# Nanobody substitutions against a response regulator receiver domain

The target is a response regulator receiver domain-containing protein from Polyangia.

Target sequence: MAHPGVVFLDDDKDLRDLFVDVVALLAERECLTVGSVDELVHNRKQVLGADLVILDINLGPGLPSGLDAYKWLREQNYRGQVVFLTGHAASHPLVAEARQFAGVRVYEKPLPVPTIARLLEREPD

Starting nanobody, numbered sequentially rather than by an antibody scheme: EVQLVESGGGLVQPGRSLTLSCAASGFTISINALGWYRQAPGKQRELVAAIFKGHTDYADSVKGRFTISRDNAKNSIYLQMNSLRPEDTALYYCAKIPLTLGFLGSSVEPDYWGQGTQVTVSS

Predicted complex (target, then binder):
Amino acid sequence: MAHPGVVFLDDDKDLRDLFVDVVALLAERECLTVGSVDELVHNRKQVLGADLVILDINLGPGLPSGLDAYKWLREQNYRGQVVFLTGHAASHPLVAEARQFAGVRVYEKPLPVPTIARLLEREPD
Amino acid sequence: EVQLVESGGGLVQPGRSLTLSCAASGFTISINALGWYRQAPGKQRELVAAIFKGHTDYADSVKGRFTISRDNAKNSIYLQMNSLRPEDTALYYCAKIPLTLGFLGSSVEPDYWGQGTQVTVSS
């Protein structure tokens, strides 16, 4: 397999569809988009095989968050790159918690395509 | 040389329709994001609609009335403006914009602007 996949978790279907087209423009990478933590877990095999996972922090009221997705990835010993996206203010409790995880970057929405391109060019250890 | 040339503006009565066109040269629209902006007298320029491939986004003030579209063969984008109101009166600009995940809410300035075409909605 020439390139490991990329995973995008966001509850906004229009944004997931846009992400697929952006990745196709930038790279020949397998792209999985999921709308919830449950969906992410259901696709465990493909997720753990990816070298980049992008997690939206806010996935809807009353639902597990991108932080719950991250904790699940840690439980699975995922070794690829993980980044968070947020539309929340920097002071929001979930954003503050996300920033405390070592080695994980938090990006603000909207995410510029050059930033996505740079993330796609990075290789895991 | 990047160029954006708008056309189709004019004087129309409230409730009528108008189609704006923007012919692009110097780049391929099929792999770039473009948008329509407008500037009313005494107001700041605002993004009205954006398009990248089949993905579109609109300002709340025009949702349901305006439709952005593209024709890759003509390297052109269009703005169909229905149910026009006096507050739609503005100079309308075509622009090449940086692509982001999420068109509206971007603070990044467009790369290139057209010269603009005037739309006036008056009785």

All structures and changes in binding described here are computed predictions, not laboratory observations.

## Trial 1

Q: What does F to L at position 52, in the binder's CDR2, do?

A: It is predicted to diminish binding sharply. F52 rests against the target's helical residues L18 and L25, whereas the leucine variant cannot be placed reliably. The smaller side chain may cover too little of this hydrophobic surface.

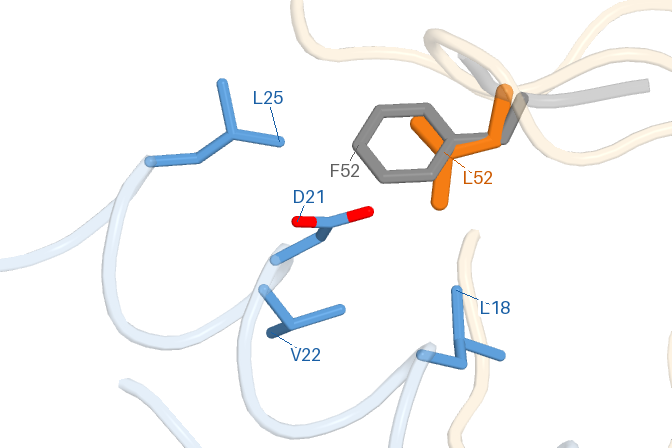
F to L at position 52, with the old side chain gray, the new one orange, and target L18, D21, V22 and L25 blue. The close-ups each come from a single predicted structure, whose polar contacts are dashed; the discussion ignores those that don't recur across predictions.

## Trial 2

Q: How does D to N at position 57, also in CDR2, fare?

A: It ranks better and becomes the current lead. The substitution removes a negative charge, but neither residue touches the target consistently, so contacts do not explain the gain.

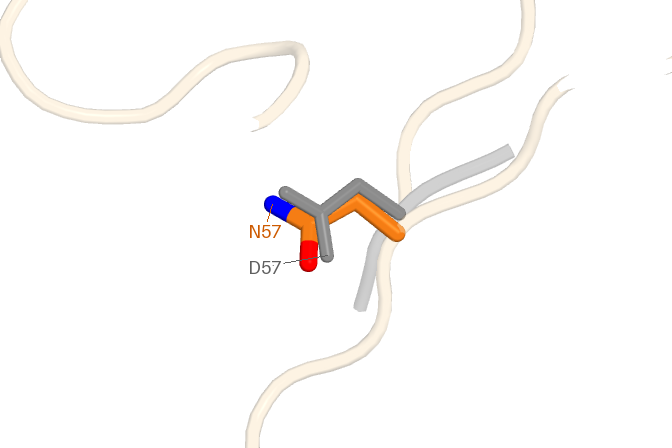
D to N at position 57, with no target residue close enough to draw.

## Trial 3

Q: What follows from T to V at position 100, in CDR3?

A: The modelled interaction gets stronger, and V100 joins N57 in the current lead. Both threonine and valine lie against target loop residues P110 and P112. Exchanging a hydroxyl for a methyl preserves the shape and probably suits those nonpolar rings better.

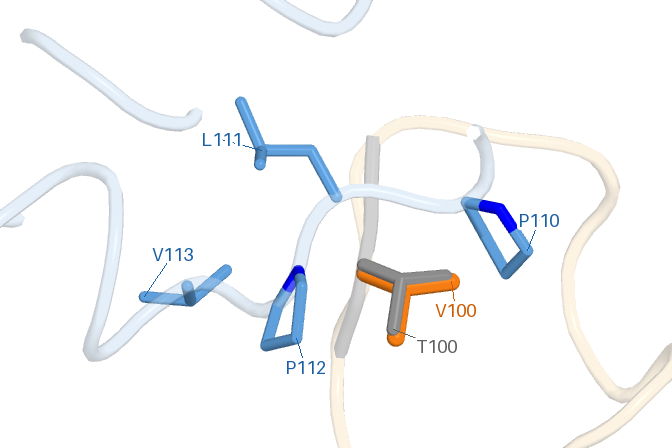
T to V at position 100, with target P110, L111, P112 and V113.

## Trial 4

Q: What about T to S at position 28, in CDR1?

A: It ranks about the same and is not kept. Neither side chain has a lasting contact with the target, so the missing methyl probably matters little.

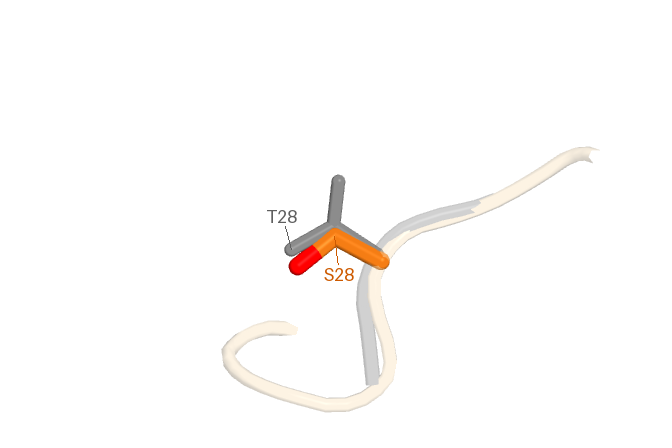
T to S at position 28, with no target residue in drawing range.

## Trial 5

Q: How does CDR2 respond to F to I at position 52?

A: The variant ranks far worse. In the current lead F52 meets target L18, but isoleucine leaves no dependable model of the complex. Together with the leucine result, this suggests that hydrophobicity cannot replace the broad, flat ring.

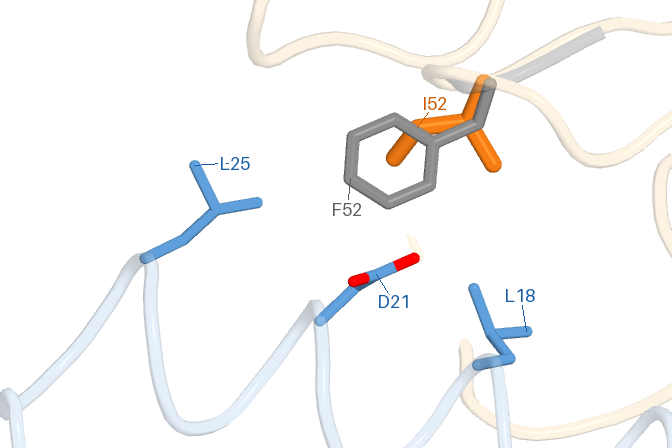
F to I at position 52, with target L18, D21 and L25.

## Trial 6

Q: What happens with L to Y at position 101, in CDR3?

A: This is expected to hurt badly. L101 nestles among target F8, L15, L18, F19 and I116, and forms a backbone-to-backbone hydrogen bond with target L111. With tyrosine, the binder's placement becomes uncertain. The larger, polar-tipped side chain probably fits this hydrophobic pocket poorly.

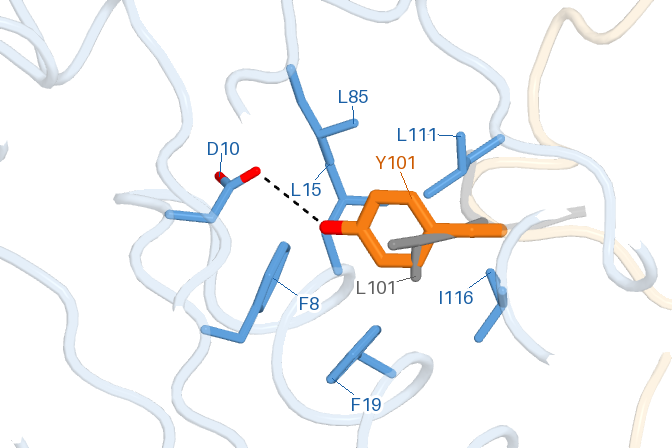
L to Y at position 101, with target F8, D10, L15, F19, L85, L111 and I116.

## Trial 7

Q: And G to Y at position 102, next along CDR3?

A: Predicted binding drops steeply. G102 only grazes target L15, L18 and P110, and the tyrosine variant has no reliable bound arrangement. There may be no room for a ring, or the loop may need glycine's backbone freedom.

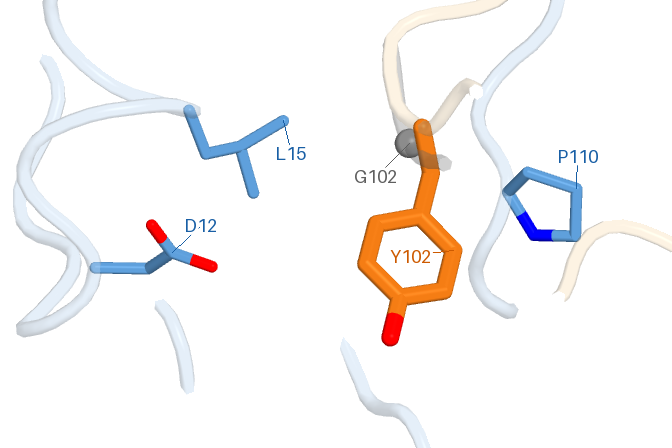
G to Y at position 102, with target D12, L15 and P110.

## Trial 8

Q: Where does L to N at position 99, in CDR3, rank?

A: Far below the current lead. L99 leans on target V113, and their backbones share a hydrogen bond. Asparagine yields no trustworthy complex although it offers the same backbone groups, which suggests that leucine's nonpolar side chain matters too.

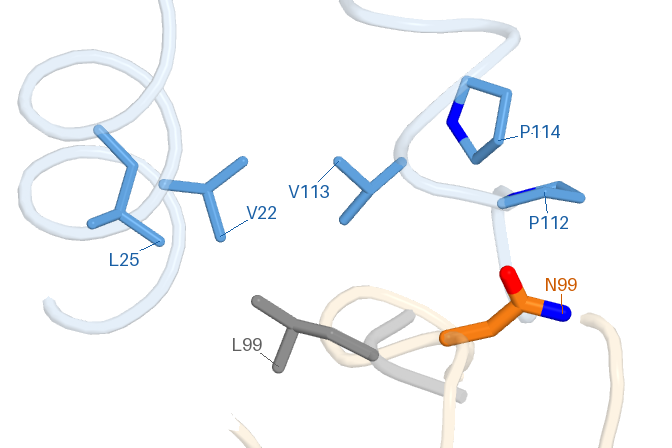
L to N at position 99, laid onto the earlier design's pose, with target V22, L25, P112, V113 and P114.

## Trial 9

Q: What does V to F at position 100 do in CDR3?

A: The modelled interaction gets much weaker, so V100 stays. Phenylalanine keeps the contacts with target P110 and P112 and adds L111, so the contacts alone do not explain the loss. A compact side chain may let the loop sit more comfortably.

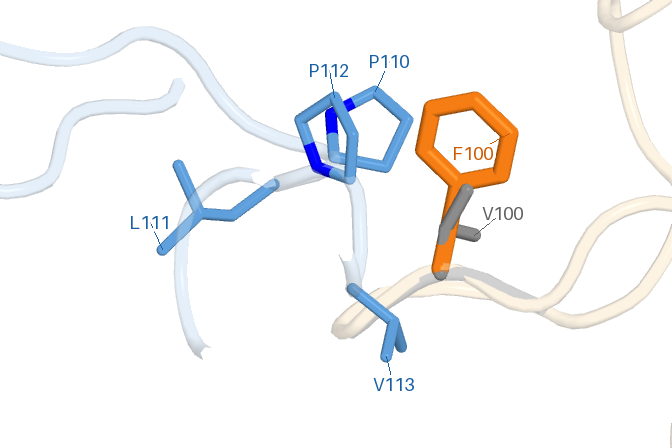
V to F at position 100, with target P110, L111, P112 and V113.

## Trial 10

Q: How does S to I at position 107, later in CDR3, compare?

A: It ranks worse. Both residues touch target P110, leaving the cause unclear. This spot may prefer something small or polar.

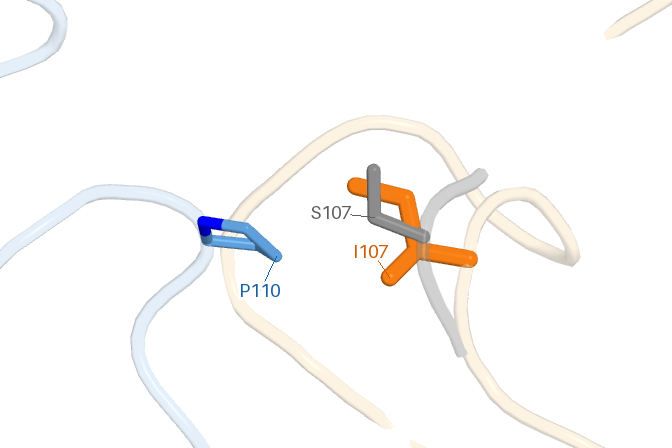
S to I at position 107, with target P110.

## Trial 11

Q: What comes of K to I at position 53, in CDR2?

A: It is predicted to diminish binding greatly. K53 lies against target D21. Isoleucine keeps that contact and also reaches target V22 and L25, while binder F52 picks up V22. Losing a positive charge beside the acidic D21 plausibly outweighs the added hydrophobic contact.

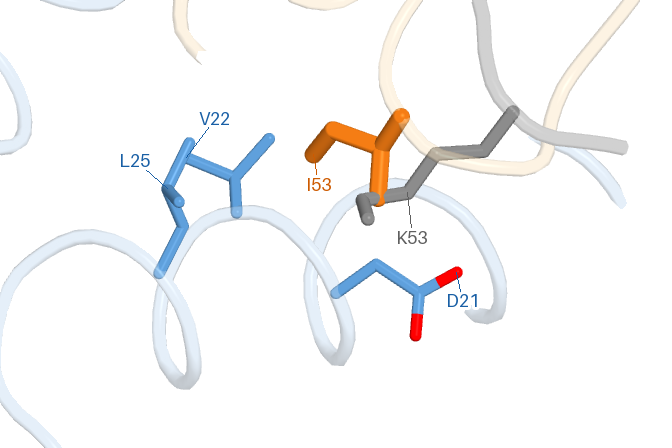
K to I at position 53, with target D21, V22 and L25.

## Trial 12

Q: What is the effect of L to F at position 99, in CDR3?

A: It is expected to hurt severely. Leucine's packing and backbone hydrogen bond with target V113 give way to an uncertain complex. Since phenylalanine is also hydrophobic, size and shape appear to count here.

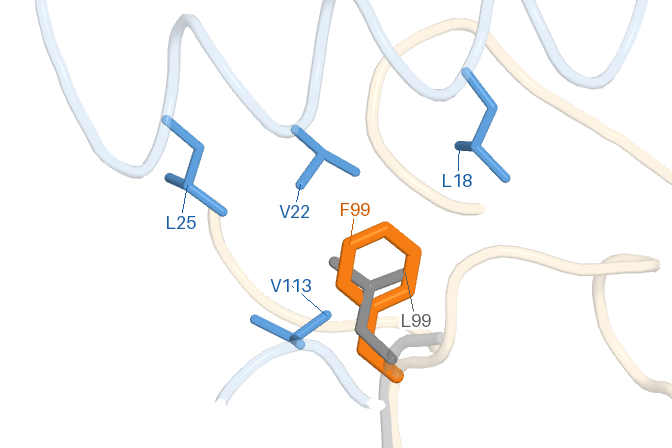
L to F at position 99, with target L18, V22, L25 and V113.

## Trial 13

Q: How does F to Y at position 52, in CDR2, turn out?

A: It ranks far worse. Tyrosine retains the contact with target L18 and now touches and hydrogen-bonds to D21, which also gains a salt bridge with binder K53. However, binder H55 loses its D21 hydrogen bond and L18 contact, bonding to target D14 instead, and binder I31 loses target L25. The added hydroxyl seems to rearrange the interface at a cost the new bonds do not repay.

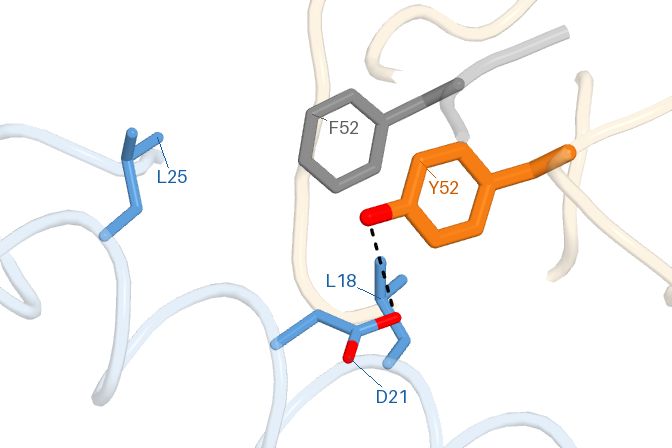
F to Y at position 52, with target L18, D21 and L25.

## Trial 14

Q: What happens with F to P at position 103, in CDR3?

A: It is predicted to boost binding, and P103 enters the current lead. Neither residue holds a steady target contact, and binder V100 loses its contact with target P112, so the contacts do not account for the gain. Proline might restrict the loop to a favorable shape.

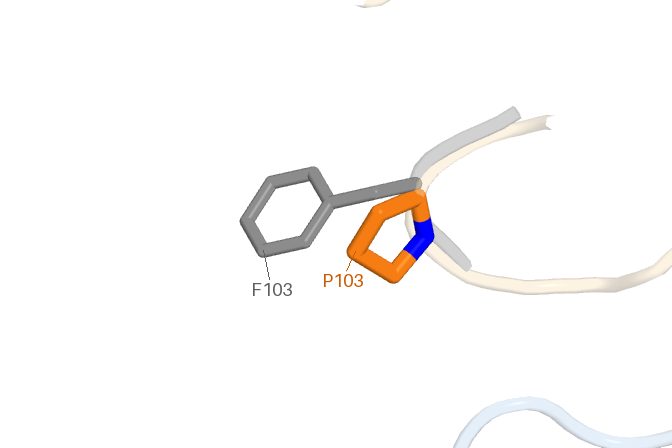
F to P at position 103, with no target residue near enough to show.

## Trial 15

Q: What about L to S at position 99, in CDR3?

A: The modelled interaction gets far weaker. Leucine packs and pairs backbones with target V113, while the serine variant cannot be positioned with confidence. Serine is probably too small and polar to fill leucine's role.

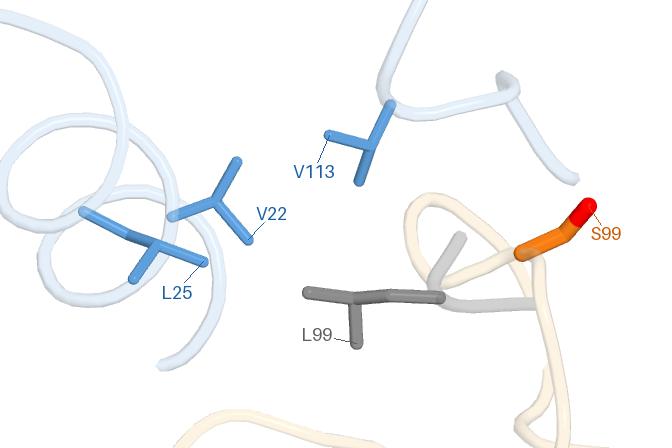
L to S at position 99, laid onto the earlier design's pose, with target V22, L25 and V113.

## Trial 16

Q: How does L to M at position 34, in CDR1, fare?

A: Predicted binding is essentially unchanged, and the current lead keeps L34. Neither of these similarly sized hydrophobic residues engages the target consistently.

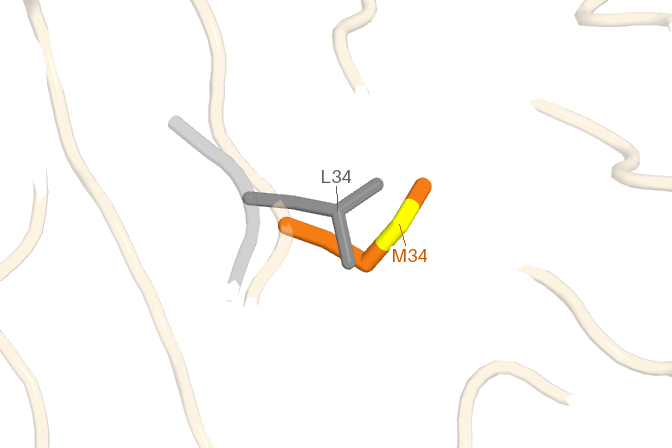
L to M at position 34, with no target residue close enough to draw.

## The best design and what the predictions favor

The best design comes from trial 14: EVQLVESGGGLVQPGRSLTLSCAASGFTISINALGWYRQAPGKQRELVAAIFKGHTNYADSVKGRFTISRDNAKNSIYLQMNSLRPEDTALYYCAKIPLVLGPLGSSVEPDYWGQGTQVTVSS

It carries D to N at position 57, T to V at position 100 and F to P at position 103. It ranks far better than the start, and its interface is predicted with confidence.

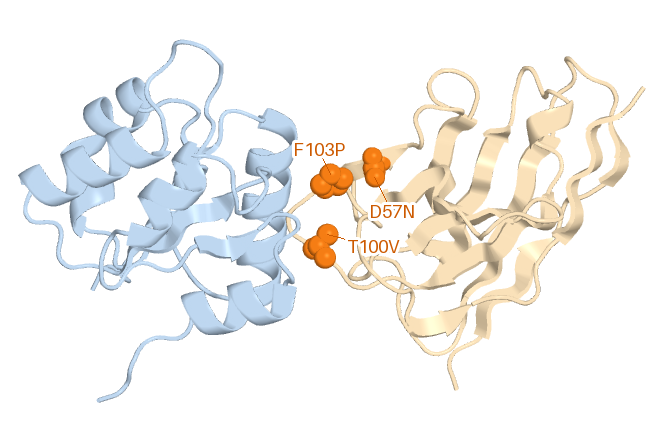
The whole final complex, with the target pale blue, the binder pale orange and side chains that differ from the start as orange spheres.

In CDR3, the predictions favor leucines at positions 99 and 101, whose backbones hydrogen-bond to target V113 and L111, respectively, while L101 fills the hydrophobic pocket. Around them, they favor compact valine at 100 and serine at 107 against target P110, with glycine at 102. Proline at 103 and CDR2's asparagine at 57 are expected to help without steady target contact.

Along the target's helix, the favored binder sets I31 against L25, the unsubstituted ring of F52 against L18, and positively charged K53 beside D21. Binder H55 touches target D17 and L18 and hydrogen-bonds to D21.

The predictions argue against aromatic bulk at positions 99 to 102, small polar residues at 99, isoleucine at 53 or 107, and aliphatic or hydroxyl-bearing replacements for F52. On this surface, fit and charge appear to matter more than additional contacts.